# Fitting a nanobody to a STAS domain

This site posed a problem of mixed chemistry. Its helices and loops set greasy leucines, valines and isoleucines beside serines and charged arginines, so a binder had to cover nonpolar surface without stranding polar groups. The target was a STAS domain-containing protein from Planctomycetales, possibly a single domain of it, and the binder was a 118-residue nanobody. All structures and outcomes here came from prediction, and none was measured at the bench.

Target sequence: MSSADEQLKIYAVGKRTVLGFGGQEILGQTSVAEYRDHLLSLIEEHAAETVAFDLSGIAVIPSGMLGLLASLREHDVAVELFNLSDDIREVLAITRLDELLKVCDGPALAESDGEPSSGTDS

Starting nanobody: QVQLQESGGGLVQAGGSLRLSCAASGTINIDTLIGWYRQAPGKERELVAGIFYFGSTLYADSVKSRFTISRDNAKNTVYLQMNSLKPEDTAVYYCAALDFDPGLQTYWGQGTQVTVSS

In silico complex, binder last:
């Protein structure tokens, strides 16, 4: 059993903040409010413009969590979803929530797409 | 088994208002999204508005600010208030309950016609 802090893993921070659940199922719904508070704090702290969620290992997503993800759009934040199970992908398509949340292919924690372009260090 | 009954559709002039109701019979779980969808002739069904058990709402961009979805949990009824109606809002409107309790289960109403004349 764990709090939202333990369940929500931070994989990268910044303008593009990447989060996930460490490949573990979301087990409870009592933490939707904690997730929301934590997410909004992270967005503000890191001036995030995009939040990407790695859904690896998640077979079922609670409806409250979907509502939370959609609500982030009200904060001028783009929401991207990665590594969806077939079941979650079908839910988004049937509900048409894929028109509001961007479903992306490929790894959520990309090495800055074309790493060499951003790898120019001194 | 869940059954959904829409009401409130009809013919209205552009600029007018209608209120749709979706009454549910049977058990609606707390992990359920209830939504309004619409389908115009020759087009794919599209999401109009949805409401989650805890009150979070969402809207298609095309109806944002004009439509309002609300819920009366005591009556198992969801409402769609449609203001400033346009001819392009003409469609059959469907109420749907989408239960995510392991694996998606969907329940659809029979639909109610909304016709907006110019």
């Amino acid at each position: 059993m764990s709090s939202a802090d333990e369940q929500l893993k931070i994989y990268a921070v910044g303008k593009r903040t990447v989060l996930g659940f460490g490949g573990q199922e979301i087990l409870g719904q009592t933490s939707v409010a904690e997730y929301r508070d934590h997410l909004l704090s992270l967005i503000e702290e890191h001036a995030a413009e995009t939040v990407a969620f790695d859904l690896s290992g998640i077979a079922v997503i609670p409806s409250g969590m979907l509502g939370l993800l959609a609500s982030l759009r009200e904060h001028d934040v783009a929401v991207e979803l990665f590594n969806l199970s077939d079941d979650i992908r079908e839910v988004l398509a049937i509900t048409r929530l894929d028109e509001l949340l961007k479903v992306c292919d490929g790894p959520a924690l990309a090495e800055s797409d074309g790493e060499p372009s951003s790898g120019t260090d001194s | 088994q869940v059954q959904l009954q829409e009401s409130g559709g009809g013919l209205v002039q552009a600029g007018g208002s209608l209120r749709l109701s979706c009454a549910a019979s049977g058990t609606i779980n707390i992990d359920t999204l209830i939504g309004w969808y619409r389908q115009a002739p020759g087009k794919e069904r599209e999401l109009v508005a949805g409401i989650f058990y805890f009150g979070s709402t969402l809207y298609a961009d095309s109806v944002k600010s004009r439509f309002t979805i609300s819920r009366d949990n005591a009556k198992n009824t969801v409402y769609l208030q449609m203001n400033s109606l346009k001819p392009e809002d003409t469609a059959v409107y469907y109420c749907a309950a989408l239960d995510f309790d392991p694996g998606l289960q969907t329940y659809w109403g029979q639909g109610t016609q909304v016709t907006v004349s110019s």

Numbering runs sequentially along each chain, with no antibody scheme. Each step made substitutions in the template, meaning the best nanobody so far, and was compared with it.

## Step 1: F100Y/P102W

In the binder's CDR3, F100 rested against target S63, L66 and V91, while P102 had no consistent partner. The predicted effect was negative. The variant could not be placed reliably, so its contacts were unknown. Added bulk may have crowded the loop, but neither substitution could be blamed individually.

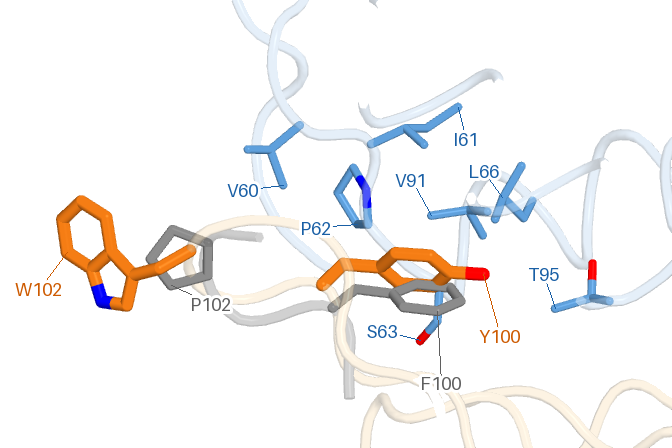
F100Y/P102W near target S63, L66 and V91, with old side chains gray, new ones orange and target residues blue. Each close-up shows one of several predicted models, with close polar atoms joined by dashes; some don't hold up in repeat predictions, and the text doesn't count them.

## Step 2: D31R

D31, in CDR1, only grazed target S63 and G64. Predicted binding was unchanged, and the template was kept. R31 hydrogen-bonded to target S63 through its backbone, which suggested that the sign of the charge mattered little here.

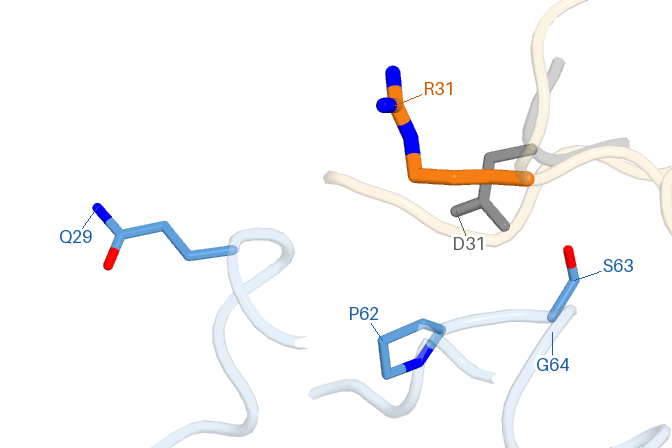
D31R with target Q29, P62, S63 and G64.

## Step 3: F52H/L98R

F52 in CDR2 lay against target S63 and G67, and L98 in CDR3 against target T95. The pair underperformed in silico and gave no trustworthy binding geometry. Burying an arginine in place of leucine could be costly, although the histidine's share was not separated.

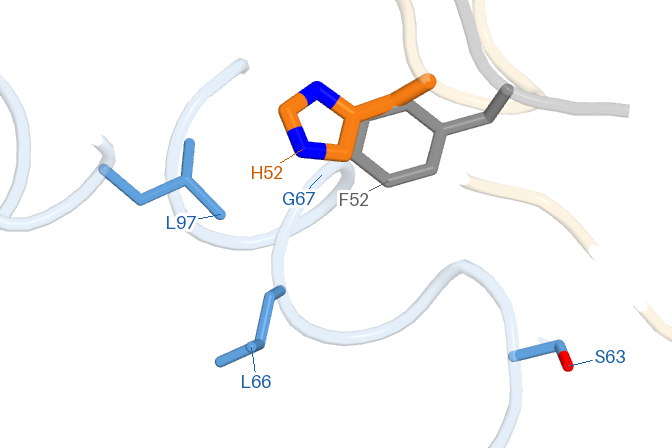
F52H with target S63, L66, G67 and L97.

## Step 4: L33Y/F100L

CDR1's L33 touched target T95, and F100 still met target S63, L66 and V91. The modelled interface was about as good as before, so neither substitution was kept. Y33 reached target L97, L100 moved to target I61, P62 and S63, and binder L98 picked up target V91. The variant seemed to trade one set of contacts for a comparable one.

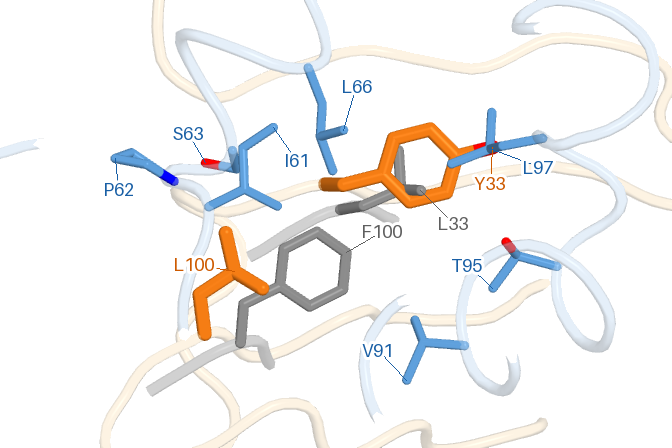
L33Y/F100L with target I61, P62, S63, V91, T95 and L97.

## Step 5: Y59F

Y59, in CDR2, brushed target L100. Removing its hydroxyl made no real predicted difference, and the template stayed. F59 merely skimmed target R73 and L100, while binder L47 lost touch with target R96. The hydroxyl apparently contributed little.

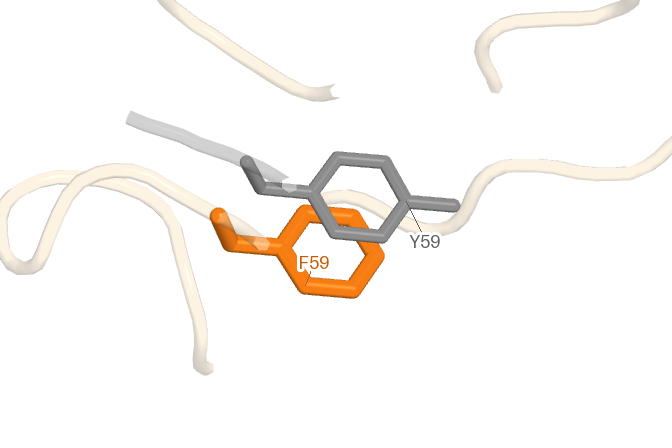
Y59F, with no target residue close enough to draw.

## Step 6: L104Y

L104 in CDR3 sat against the nonpolar target residues V91 and I94. The variant performed about like the template in silico and was not adopted. Its placement was uncertain, however, so this was weak evidence that tyrosine fit there.

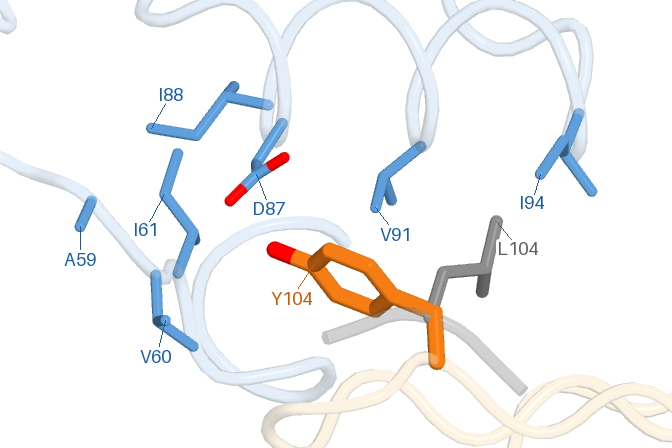
L104Y near target I88, V91 and I94.

## Step 7: D31I

Isoleucine replaced the aspartate lying at the edge of target S63 and G64. This variant was predicted to bind more weakly, and no dependable pose emerged. Since arginine had been tolerated, lost polarity or branching near the backbone seemed a likelier cause than lost negative charge.

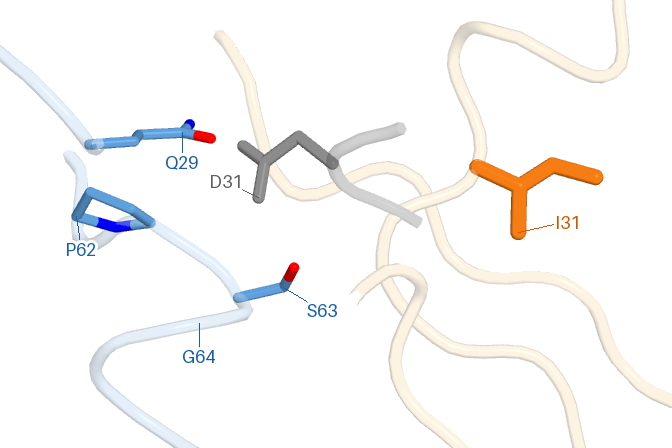
D31I laid onto the earlier design's pose, with target Q29, P62, S63 and G64.

## Step 8: L58V

L58, in CDR2, contacted target L97 and L100. With valine, the modelled interface improved, and this became the template. V58 kept target L100 and exchanged L97 for A70. The shorter side chain probably fit more comfortably against the helix while keeping the contact nonpolar.

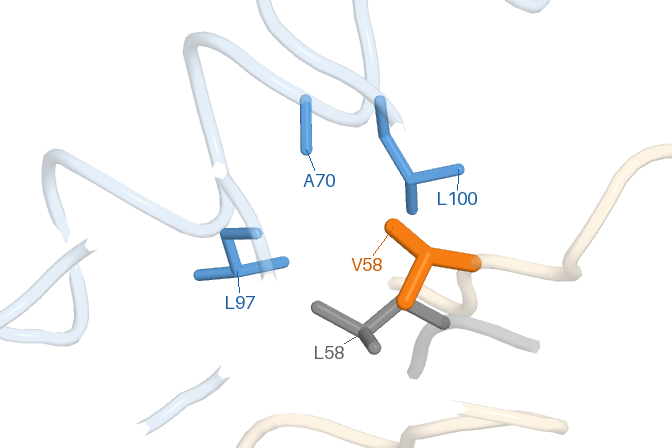
L58V with target A70, L97 and L100.

## Step 9: D31V

In the new template, D31 nestled against target S63 and hydrogen-bonded to both its side chain and its backbone. Valine reduced predicted binding. V31 found no lasting partner, and binder L33 and L47 lost target T95 and R96, respectively. Binder F52 slid from target S63 toward A70. Valine's side chain cannot hydrogen-bond, which again pointed to a preference for polarity here.

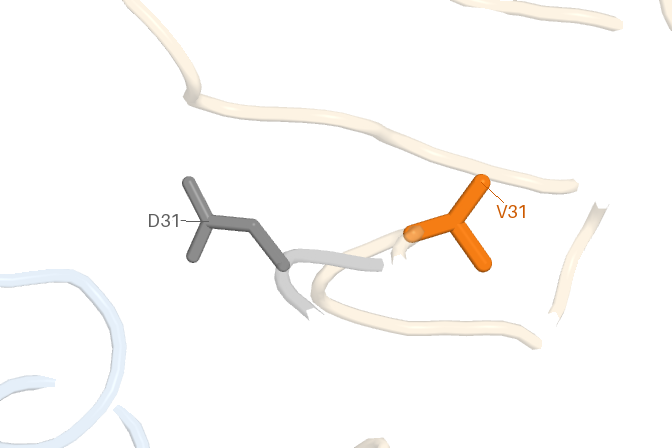
D31V, with the old binder laid onto the new pose and no target residue close enough to draw.

## Step 10: D31L/F100I

D31 held those same hydrogen bonds to target S63, and F100 covered target S63, L66, V91 and T95. The predicted effect was strongly negative. No reliable complex was obtained. Another aliphatic residue at 31 fit the earlier pattern, but losing the ring at 100 may have added to the damage.

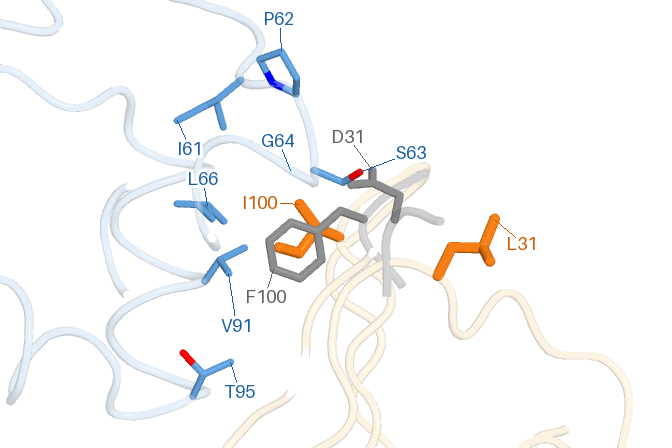
D31L/F100I with target P62, S63, G64, L66, V91 and T95.

## Step 11: S56D

S56 in CDR2 made only glancing contact with target G67. The aspartate variant was predicted to bind more tightly and was carried forward. D56 formed a salt bridge with target R36 and settled against G67 and S71, while binder I30 gained target Q29. Pairing a carboxylate with the nearby arginine was the likely source of the gain.

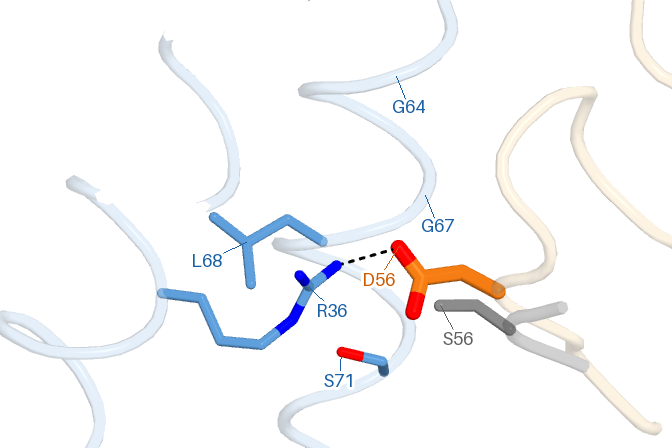
S56D with target R36, G67, L68 and S71.

## Step 12: F52S/F54Y

Within CDR2, F52 pressed on target S63, L66 and G67, and F54 on target Q29. The double substitution outperformed the template in silico and replaced it. S52 had no persistent contact, while Y54 lay over target V32 and A33.

CDR1 rearranged too. Binder I30 left target Q29, and D31 gave up its hydrogen bonds to target S63 for contact with V32 and a backbone-to-backbone bond with G64. The backbone of binder L33 now bonded to target S63. Removing the ring at 52 may have made room for this, though the step alone could not divide the credit.

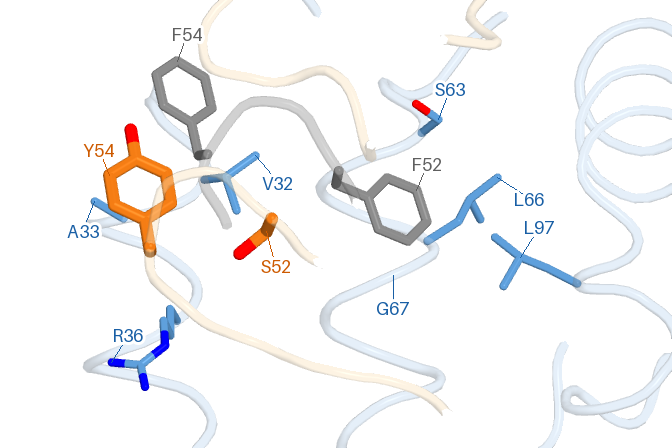
F52S/F54Y with target V32, A33, S63, L66 and G67.

## Step 13: S52F/T106D

S52 had no regular target partner, and CDR3's T106 only just reached target I94. The modelled interface deteriorated. The pose shifted, with F52 against target L66, G67 and L97 and D106 still marginal. Binder D31, L33 and L47 gained contacts with target S63, T95 and E99, respectively, but CDR1's new backbone bonds disappeared. The restored ring was a plausible cause, confounded by the added charge.

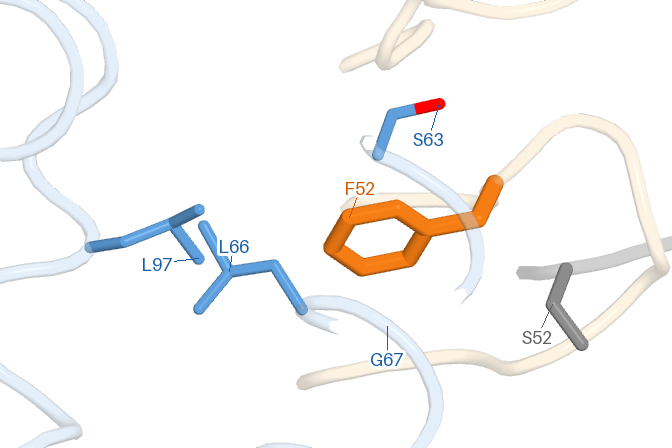
S52F with target S63, L66, G67 and L97.

## Step 14: S52F

The noncontacting S52 was changed back to phenylalanine on its own. Predicted binding was reduced. F52 regained target S63, L66 and G67, and binder D31 returned to bonding with target S63. CDR1 lost its contact with target V32 and the backbone bonds made in step 12. This isolated serine's advantage, and suggested that the ring's own contacts cost a better CDR1 arrangement.

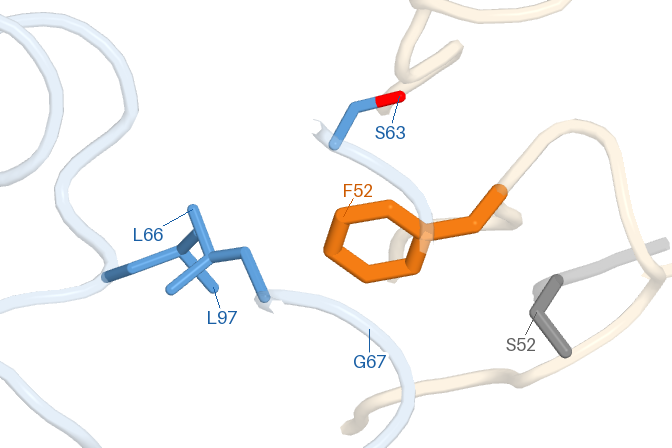
S52F alone, with target S63, L66, G67 and L97.

## Step 15: Y53V

Y53, in CDR2, did not consistently touch the target. The valine variant underperformed in silico. V53 was equally detached, while binder F100 gained target S63 and binder Y37 lost target R96. These contacts did not clearly explain the result, though the tyrosine may have supported the loop's shape.

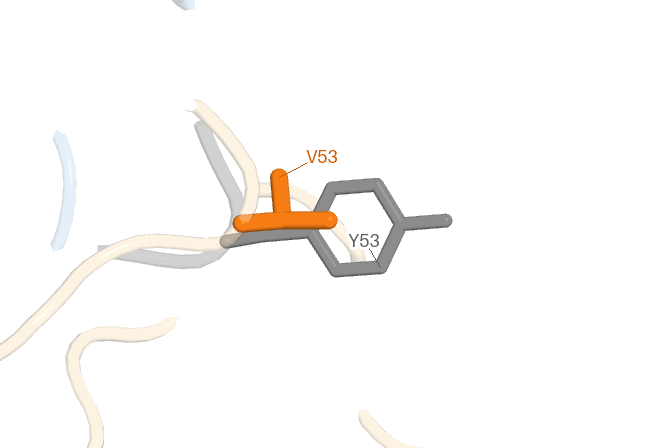
Y53V, with no target residue close enough to draw.

## Step 16: L98I

L98 leaned on target I94 and T95, and its backbone hydrogen-bonded to target S63. The predicted effect was neutral, so leucine stayed. I98 preserved those interactions, although binder D31 lost target V32. Either isomer seemed able to cover this patch.

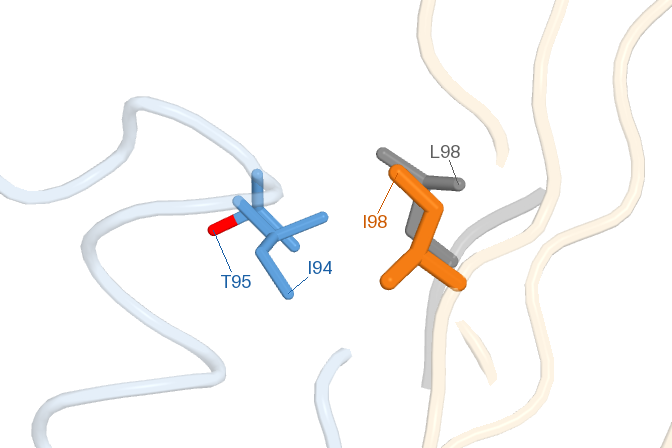
L98I with target I94 and T95.

## Step 17: Y54D

Y54 spanned target V32 and A33. With aspartate there, the nanobody was predicted to bind more weakly. D54 retained only V32 and made no salt bridge to nearby target R36. Binder L33 lost its hold on target S63, and binder D31 left target V32. Gains elsewhere, including a bond from D31's backbone to target S63, did not compensate. A small, charged side chain was probably a poor cover for this nonpolar spot.

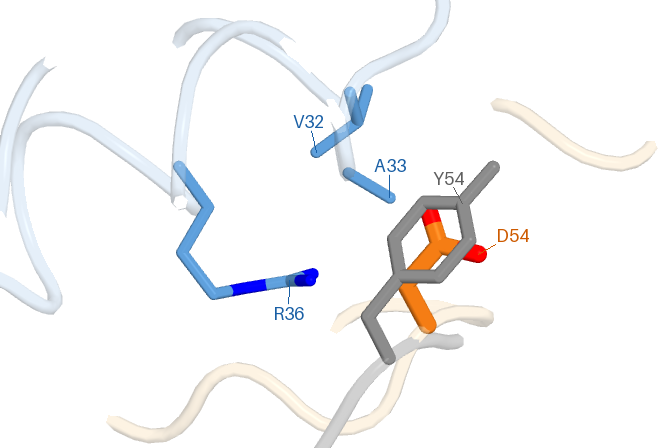
Y54D with target V32, A33 and R36.

## The resulting design

The best design came from step 12 and carried F52S/F54Y/S56D/L58V. It far outperformed the starting nanobody in silico, and its interface was modelled with confidence.

Final nanobody: QVQLQESGGGLVQAGGSLRLSCAASGTINIDTLIGWYRQAPGKERELVAGISYYGDTVYADSVKSRFTISRDNAKNTVYLQMNSLKPEDTAVYYCAALDFDPGLQTYWGQGTQVTVSS

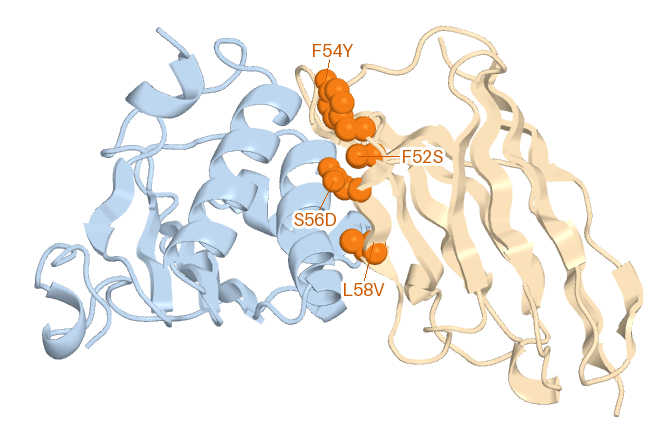
The whole final complex, with the target pale blue, the binder pale orange and side chains that differ from the start as orange spheres.

## What this target wanted from a binder

The predictions favored access to target S63 and G64, which accepted a network of hydrogen bonds involving binder D31, L33, L98 and D99, largely through backbone atoms. A small serine at binder position 52 appeared to leave room for that arrangement.

Around this center, they favored an aromatic residue at binder 54 over target V32 and A33, and a compact valine at 58 against target A70 and L100. Leucine or isoleucine at 98 suited target I94 and T95. Binder F100 and L104 added nonpolar contacts with target V60 and I94, though their requirements remained unclear.

Acidic binder residues met the target's arginines: D56 with R36, E44 with R96 and D61 with R73. The last two belonged to the framework, as did Y37, R45 and L47, which gathered around target T95 and R96. None of these framework positions was varied.

The predictions argued against aliphatic residues at binder 31, restoring phenylalanine at 52, valine at 53 and aspartate at 54. Charge helped in the models where it found a partner, and a side chain that touched more of the target did not always make a better predicted interface.